Researcher: The target is acetyl-coenzyme A synthetase from Mycolicibacterium, possibly just one domain of it. Its site spans several strands and the neighbouring loops, and the binder is an antibody Fv.

Target sequence: MSALLTAHWNTVTGALWVKCTSSGDVIADVNGVVDELGAYAALTSAGFSRRANWLIVPGAPHLRSLDVTRTA

Starting binder: VH: QVQLQQSGPGLVKPSQTLSLTCGISGDSGNWNDVTFNWLRQSPSRGLEWLGRTYYISKWRNDYAVSMKSRITINPDTSRNQFSLQLNSVTPEDTAVYYCARYDYLDGSGNFWESQVWGRGTLVTVSS VL: QSVLTQPPSASGTPGQRVTISCSGSSSNIGSSLINWYQQVPGKPPKLLIYYINERASGVSDRFSGSKSGTSASLAISGLQSEDEADYYCEADDSNTNSQVFGGGTKLTVL

Backbone model:
Amino acid sequence: MSALLTAHWNTVTGALWVKCTSSGDVIADVNGVVDELGAYAALTSAGFSRRANWLIVPGAPHLRSLDVTRTA
Amino acid sequence: QVQLQQSGPGLVKPSQTLSLTCGISGDSGNWNDVTFNWLRQSPSRGLEWLGRTYYISKWRNDYAVSMKSRITINPDTSRNQFSLQLNSVTPEDTAVYYCARYDYLDGSGNFWESQVWGRGTLVTVSS
Amino acid sequence: QSVLTQPPSASGTPGQRVTISCSGSSSNIGSSLINWYQQVPGKPPKLLIYYINERASGVSDRFSGSKSGTSASLAISGLQSEDEADYYCEADDSNTNSQVFGGGTKLTVL
């Protein structure tokens, strides 16, 4: 797997951000994401694509993680 | 360096309430972006997660389904600690009990899961 | 009975590669990132791997993890005597909103 970008979503605060795995830099930041449909829409609007569904982060019940790529 | 110090009795009689406390020390005062967990471990049941408490806009609790009717976990920010109360104990509750803090952010604010565990407290439930 | 299934034991000789499996279901491993823990006798579990294949601070690059479907695997390359320990997998279960663990695997280094 060559996922260089990871999206994170806090399902309680509505914060969604995309991090470059290699640099650790946050390269996109969206607020007000209140549900799963909105989370996918936010990624698409910010120019990212996914091939899987959100995964639960163990020990962090409000956090979701999803590998993404830039949309060509 | 964050450290967890567990305290509480090592022997509890059946039908009584088990009470344990986990004190937090070190350079942490951050109750955001962490969860505070109780777990236990025994030869017959292995490693079990009991529940957690955490603060996101308000204090929240999640408890293992098997424990929901008997368990309470409370934060105490004024004493920088959190507690476990387990009611109506039986010999099946004999275990080493652990508290653990799961952190979500490193010192730079990037997601980096790290964990701090207490040393464990053997609690024996016996007449 | 643990929710996740691990072999109760595993073994290898120094320098070998050993894998430890962890089997679950679509509600846990299938929908969750995976943590792995190392535990030596008398001490609490220590986080080894998180996010399926991210090493915790100070963990050797000899340790790696993977996930496929409803199964996860921990791999230890270049096996060393200090790797002798118990190993546990962990996931969240979406049906029960709970953290769930494997039964543990005792690794012996021959």

Modeller: Every structure and binding outcome here is computed, not measured. Numbering runs sequentially along each chain; binder residues are marked heavy or light, and the rest are the target's. Initially, light CDR1 hydrogen-bonds to the backbone of target I56, while the heavy loops gather around G59 through L63.

Researcher: Heavy R52 rests on target P61, light S31 pairs backbones with I56, and light A91 grazes P58. Does heavy R52I with light S31Y/A91F weaken or strengthen binding?

Modeller: It weakens predicted binding sharply, leaving no reliable pose. The new aromatics may crowd the target loop, but no mutation can be singled out.

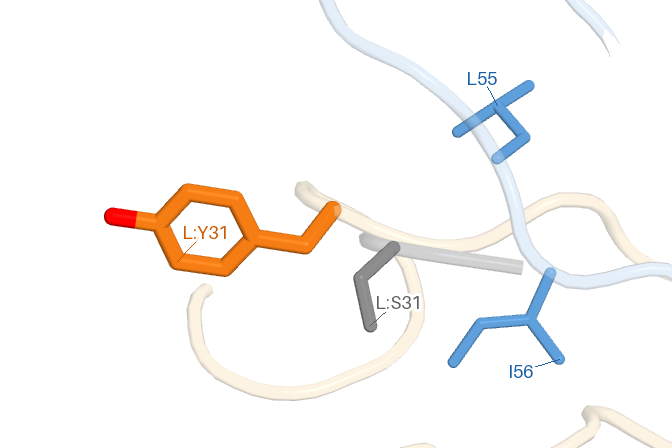
Light S31Y overlaid on the earlier pose, with the old side chain gray, the new one orange, and target L55 and I56 blue. The close-ups each come from a single predicted structure, whose polar contacts are dashed; the text counts only contacts that most of the models share.

Researcher: Light S32 hydrogen-bonds to the target's I56 backbone. Judge light S32D: does binding drop?

Modeller: Yes, predicted binding drops steeply, and no convincing complex forms. Aspartate probably cannot replace serine's hydroxyl as a hydrogen-bond donor.

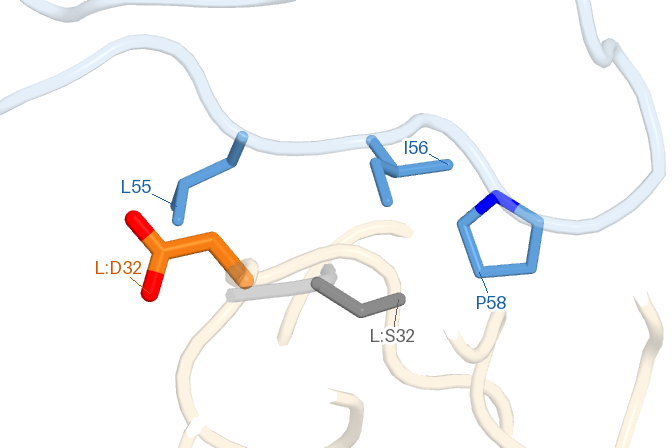
Light S32D overlaid on the earlier pose beside target L55, I56 and P58.

Researcher: Heavy T35 hydrogen-bonds to target G59, heavy Y104 bonds to G59 and A60 while contacting H62 and L63, and heavy F111 lies against W17 and L63. Is heavy T35A/Y104V/F111E affinity-enhancing, affinity-reducing or neutral?

Modeller: About neutral in the prediction, so it is not kept. Those hydrogen bonds vanish: the alanine skims G59, the valine meets A60, and the glutamate finds no lasting partner. The contacts don't explain why this costs so little.

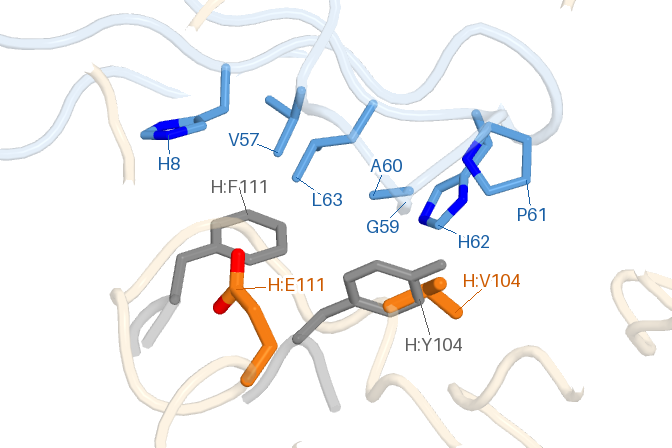
Heavy Y104V/F111E with target H8 and G59 through L63.

Researcher: Heavy Y54 contacts target P61, heavy F111 meets W17 and L63, and light Q99 touches G59. With heavy Y54L/F111V and light Q99F, would binding get stronger?

Modeller: No, it is predicted to weaken. The leucine keeps P61, the valine shifts to H8, and the new phenylalanine covers P58 and G59. Lost packing on W17 and L63 is a doubtful explanation, since the previous variant tolerates that.

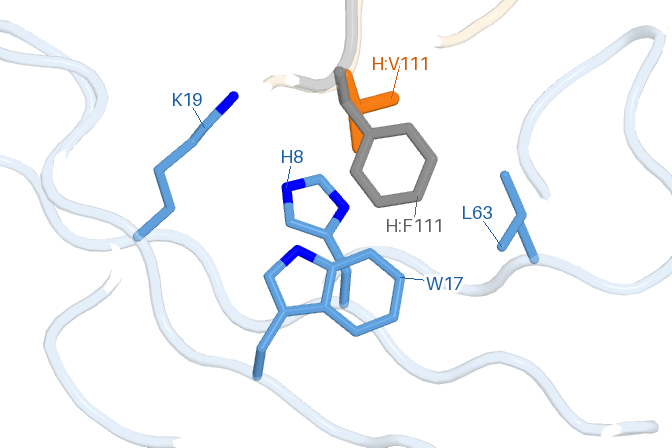
Heavy F111V with target H8, W17, K19 and L63.

Researcher: Heavy N110 brushes target K19 and G24. Light S32 and light L33 both bond to I56, and the leucine lies against L55, V57 and P58. Which way does heavy N110K with light S32R/L33I shift affinity?

Modeller: Far downward, by prediction, with no dependable pose. Arginine may be too bulky for the serine's place, though its effect isn't isolated.

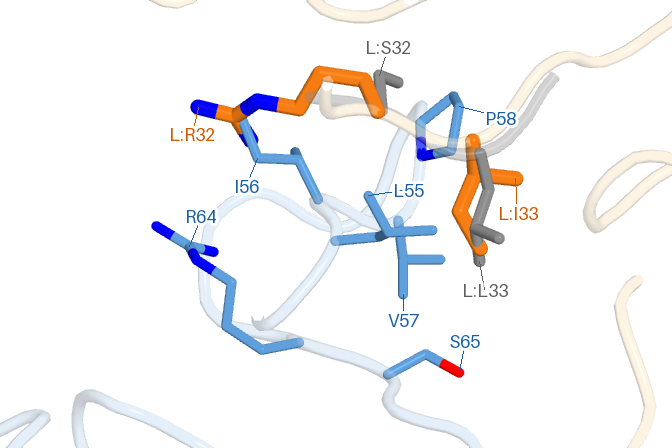
Light S32R/L33I overlaid on the earlier pose near target L55 through P58 and S65.

Researcher: Heavy F111 contacts target W17 and L63, light G30 grazes L55, and light S32 bonds to I56. Does heavy F111G with light G30R/S32Y weaken or strengthen binding?

Modeller: It greatly weakens modelled binding, and the placement becomes uncertain. Losing the serine is again a plausible cause, as is losing the light-chain glycine's flexibility.

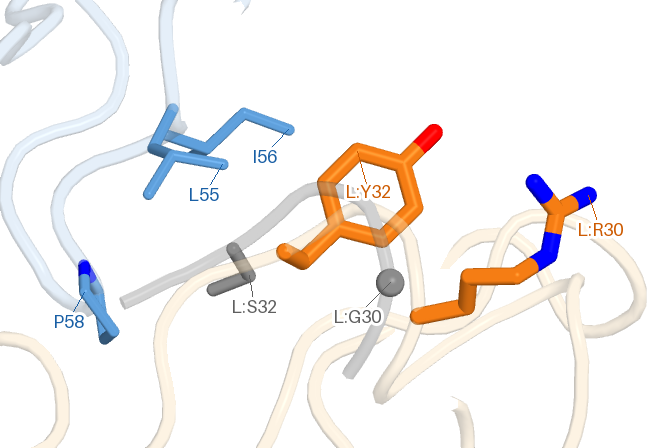
Light G30R/S32Y overlaid on the earlier pose beside target L55, I56 and P58.

Researcher: Light L33 sits against target L55, V57 and P58 and pairs backbones with I56. Judge light L33D: does binding drop?

Modeller: No, predicted binding climbs, and this becomes the current lead. Aspartate keeps L55 and the backbone bond, gives up V57 and P58, and hydrogen-bonds to S65. Pairing with that hydroxyl apparently outweighs the lost hydrophobic contact.

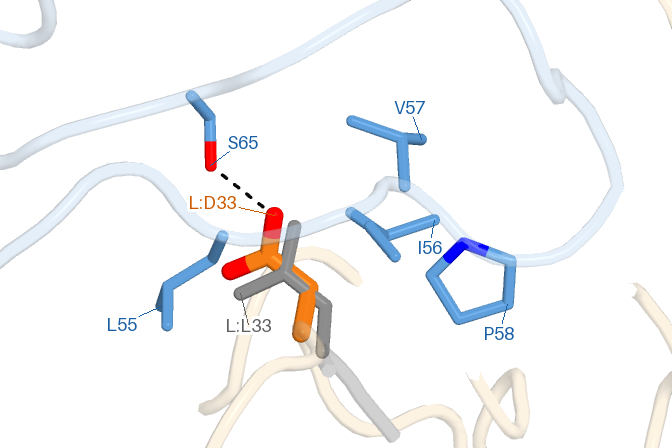
Light L33D with target L55 through P58 and S65.

Researcher: Heavy G107 skims target W17, K19 and V26, heavy G109 has no stable contact, and light E90 rests on P58. How would you classify heavy G107S/G109H with light E90R?

Modeller: As strongly affinity-reducing in the prediction, with no trustworthy pose. Replacing glycines may distort heavy CDR3, or the charge reversal may disturb the surroundings of P58.

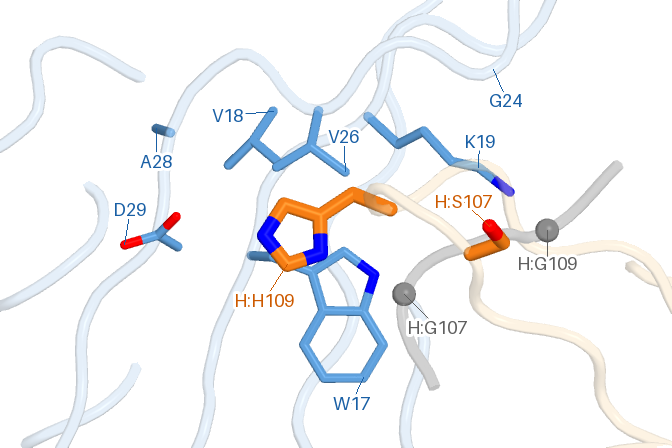
Heavy G107S/G109H overlaid on the earlier pose near target W17, K19, V26 and D29.

Researcher: Heavy W112 makes no lasting contact, light S31 pairs backbones with target I56, and light Q99 now only brushes G59. Would heavy W112T with light S31Q/Q99L bind more strongly?

Modeller: No, it is expected to bind far more weakly, without settling into a pose. Direct contacts explain little; perhaps the tryptophan supports the antibody's own structure.

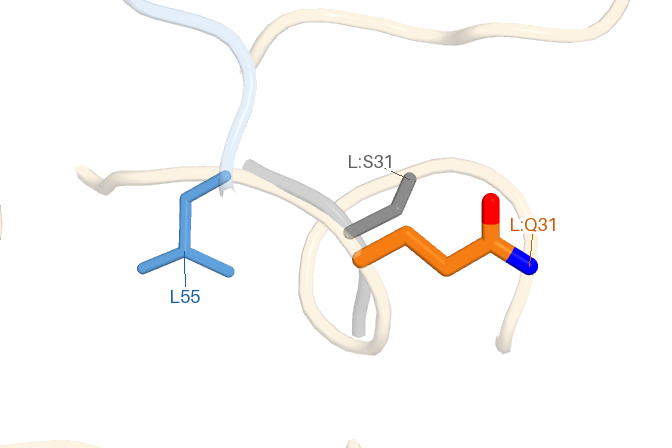
Light S31Q overlaid on the earlier pose beside target L55.

Researcher: Heavy G107 grazes target W17, K19 and V26, light D33 touches L55 and bonds to I56 and S65, and light N35 meets P58. Predict the affinity shift for heavy G107E with light D33P/N35D.

Modeller: Downward; computed affinity plunges, and no clear pose emerges. Proline lacks both a backbone NH and a side chain that could bond to S65, although the other mutations may contribute.

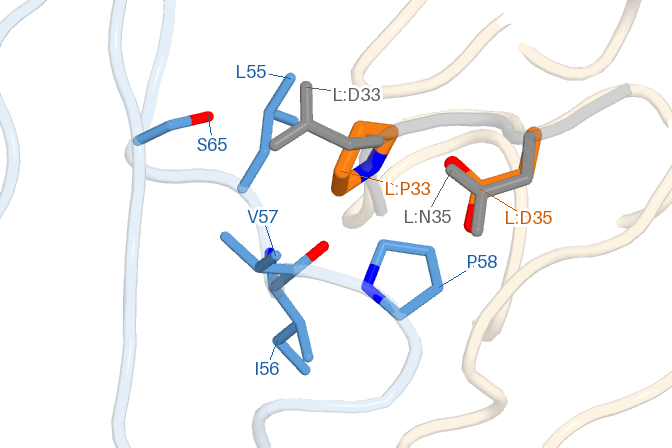
Light D33P/N35D overlaid on the earlier pose near target I56, P58 and S65.

Researcher: Heavy D106 and light E54 lightly touch target W17 and T21, respectively, and light D92 contacts I56. Does heavy D106T with light E54Q/D92Q weaken or strengthen binding?

Modeller: It strengthens predicted binding, and all three join the current lead. Heavy T106 settles against W17 and light Q54 against T21. Light Q92 keeps I56, adds P58 and hydrogen-bonds to the G59 backbone, while light Q99 also gains P58. Glutamine's reach and donor amide may help, as may shedding three negative charges.

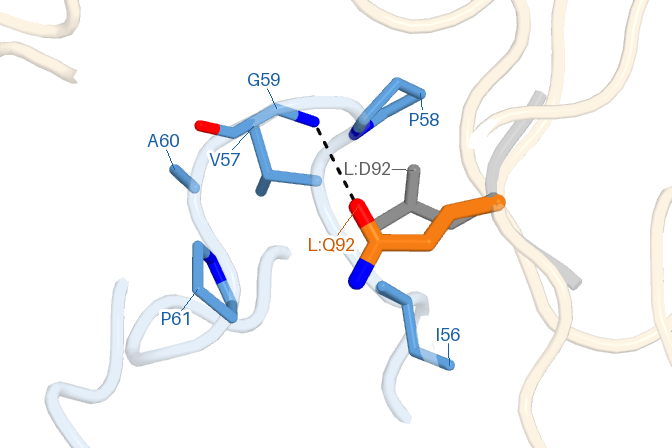
Light D92Q with target I56 through P61.

Researcher: Heavy Y54 touches target P61. Heavy Y104 now contacts V57, G59, A60 and L63 and bonds to P58. Light D33 meets L55 and P58 and bonds to I56 and S65. Judge heavy Y54W/Y104L with light D33Y: does binding drop?

Modeller: Yes, modelled binding drops heavily, with no credible pose. Tyrosine may not fit where aspartate reaches S65, but the heavy mutations could also matter.

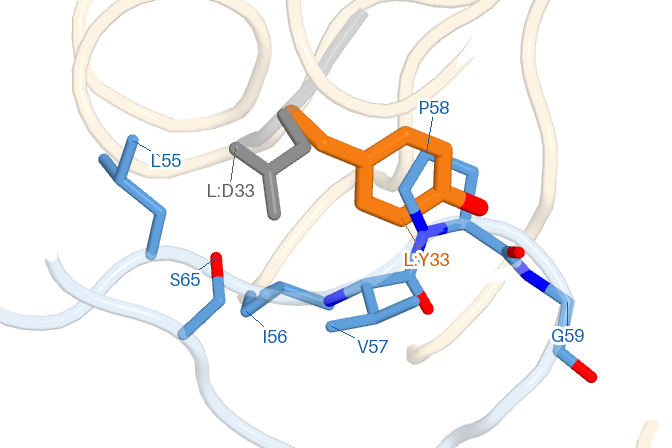
Light D33Y overlaid on the earlier pose near target L55 through G59 and S65.

Researcher: Light D33 has those same contacts, light N35 rests on target P58, and light N97 skims P61. Is light D33I/N35V/N97L enhancing, reducing or neutral?

Modeller: It is predicted to reduce affinity. Isoleucine keeps the I56 backbone bond and contacts L55, V57, P58 and S65, but cannot hydrogen-bond to that serine. The valine retains P58, and the leucine has no regular partner. This again suggests that the polar bond matters more than extra packing.

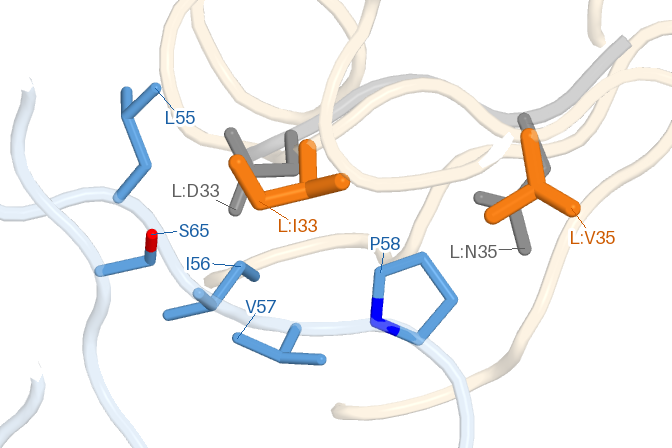
Light D33I/N35V with target L55 through P58 and S65.

Researcher: Heavy L105 brushes target K19, heavy S108 grazes G24 and V26, and heavy W112 has no stable contact. With heavy L105P/S108P/W112Y, would binding get stronger?

Modeller: Yes, it is predicted to, and this variant becomes the current lead. Heavy P105 lies against W17 and L63, its backbone bonding to H62. Heavy P108 meets W17, V26 and D29, while heavy Y112 remains unengaged. Hydrogen bonds also appear from heavy T106 to N10 and light Q54 to T6. The prolines plausibly stiffen the loop while presenting their rings to the target's tryptophan.

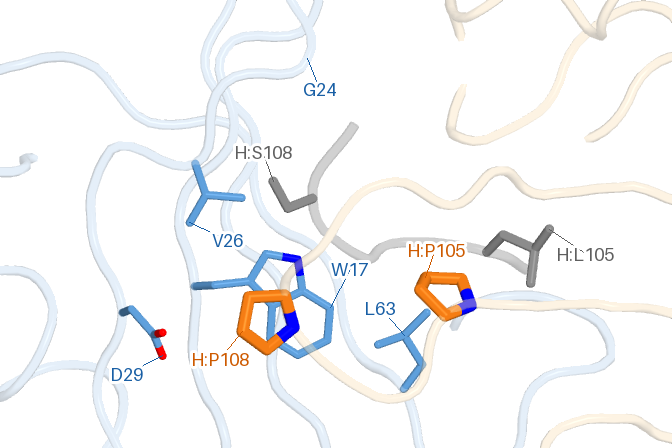
Heavy L105P/S108P with target W17, V26, D29 and L63.

Researcher: Heavy R52 now skims target G59 and P61, light E90 brushes P58, and light Q92 contacts I56 and P58 and bonds to G59. Which way does heavy R52D with light E90T/Q92Y move affinity?

Modeller: Downward, in the prediction. The aspartate and threonine make only faint contact. Light Y92 touches I56 and P61 but loses the G59 bond, and heavy P105 loses W17 and its H62 bond. Either set of losses could be responsible.

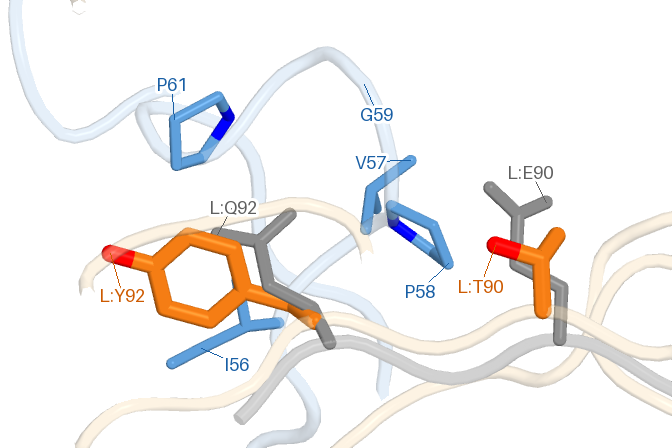
Light E90T/Q92Y with target I56, P58, G59 and P61.

Researcher: Light S94 only grazes target I56. Does light S94R weaken or strengthen binding?

Modeller: Neither; predicted binding holds about steady, and the current lead stays. Arginine also just grazes I56, suggesting a peripheral position.

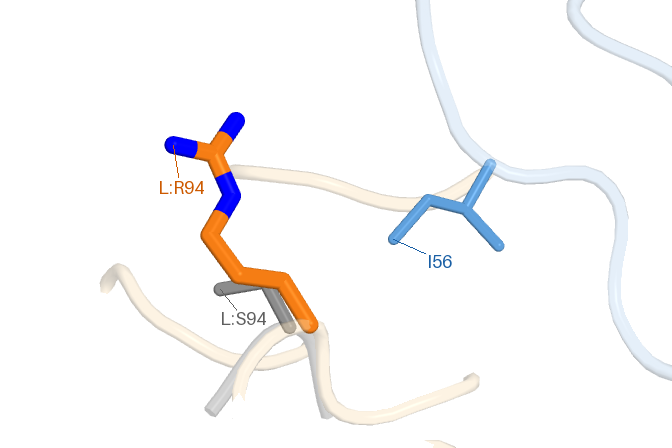
Light S94R beside target I56.

Researcher: Heavy Y102 touches target G59, light S32 bonds to I56, and light Y51 spans H8, V57, L63 and S65. Judge heavy Y102N with light S32D/Y51V: does binding drop?

Modeller: Yes, computed binding falls a long way. The asparagine disengages, the aspartate loses the I56 bond, and the valine keeps only V57. Light S32D is damaging alone in the starting design, so the tyrosines' share is uncertain.

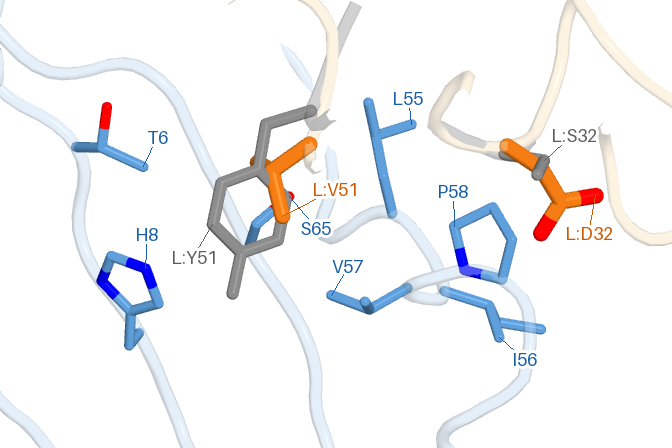
Light S32D/Y51V with target H8, I56, V57 and S65.

Researcher: Light S32L replaces that same serine, which bonds to target I56. How would you classify it?

Modeller: As strongly reducing predicted affinity, with no reliable pose. Since both leucine and aspartate fail alone, the small hydroxyl is probably what matters.

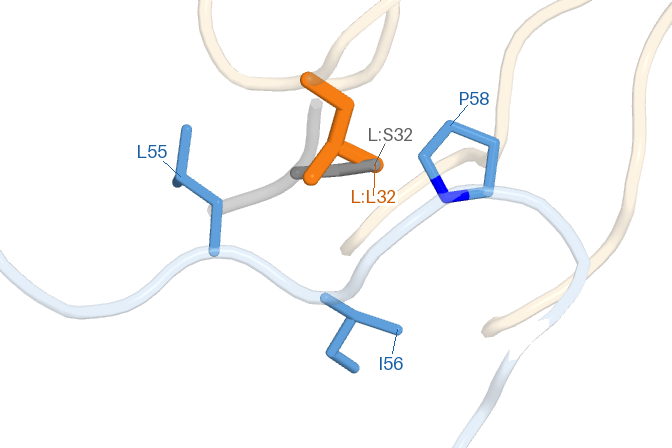
Light S32L with target L55, I56 and P58.

Researcher: Which design comes out best overall?

Modeller: The one carrying heavy L105P/D106T/S108P/W112Y and light L33D/E54Q/D92Q. It is predicted to bind far better than the start, with a confidently modelled interface.

Final sequence: VH: QVQLQQSGPGLVKPSQTLSLTCGISGDSGNWNDVTFNWLRQSPSRGLEWLGRTYYISKWRNDYAVSMKSRITINPDTSRNQFSLQLNSVTPEDTAVYYCARYDYPTGPGNFYESQVWGRGTLVTVSS VL: QSVLTQPPSASGTPGQRVTISCSGSSSNIGSSDINWYQQVPGKPPKLLIYYINQRASGVSDRFSGSKSGTSASLAISGLQSEDEADYYCEAQDSNTNSQVFGGGTKLTVL

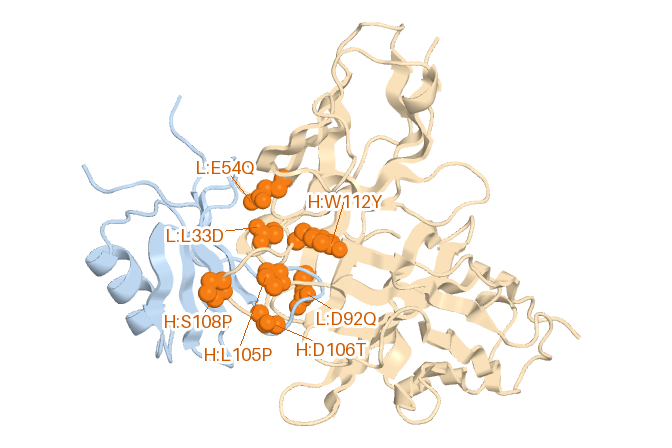
The final complex, with the target pale blue, the binder pale orange and side chains that differ from the start as orange spheres.

Researcher: What does this target want from a binder?

Modeller: The predictions favor well-placed hydrogen bonds in light CDR1: a small hydroxyl at light 32 for the target's I56 backbone, and aspartate at light 33 for S65. Single mutations support both.

On evidence from combined mutations, they also favor glutamine at light 92 for G59 and at light 54 for T6 and T21, plus prolines at heavy 105 and 108 against W17, with threonine at heavy 106. Light Y51 and heavy Y54 supply aromatic packing, though neither is tested alone.

They disfavor replacing light S32, putting hydrophobic residues at light 33, and, less certainly, adding aromatic bulk to light CDR3 near P58 and G59.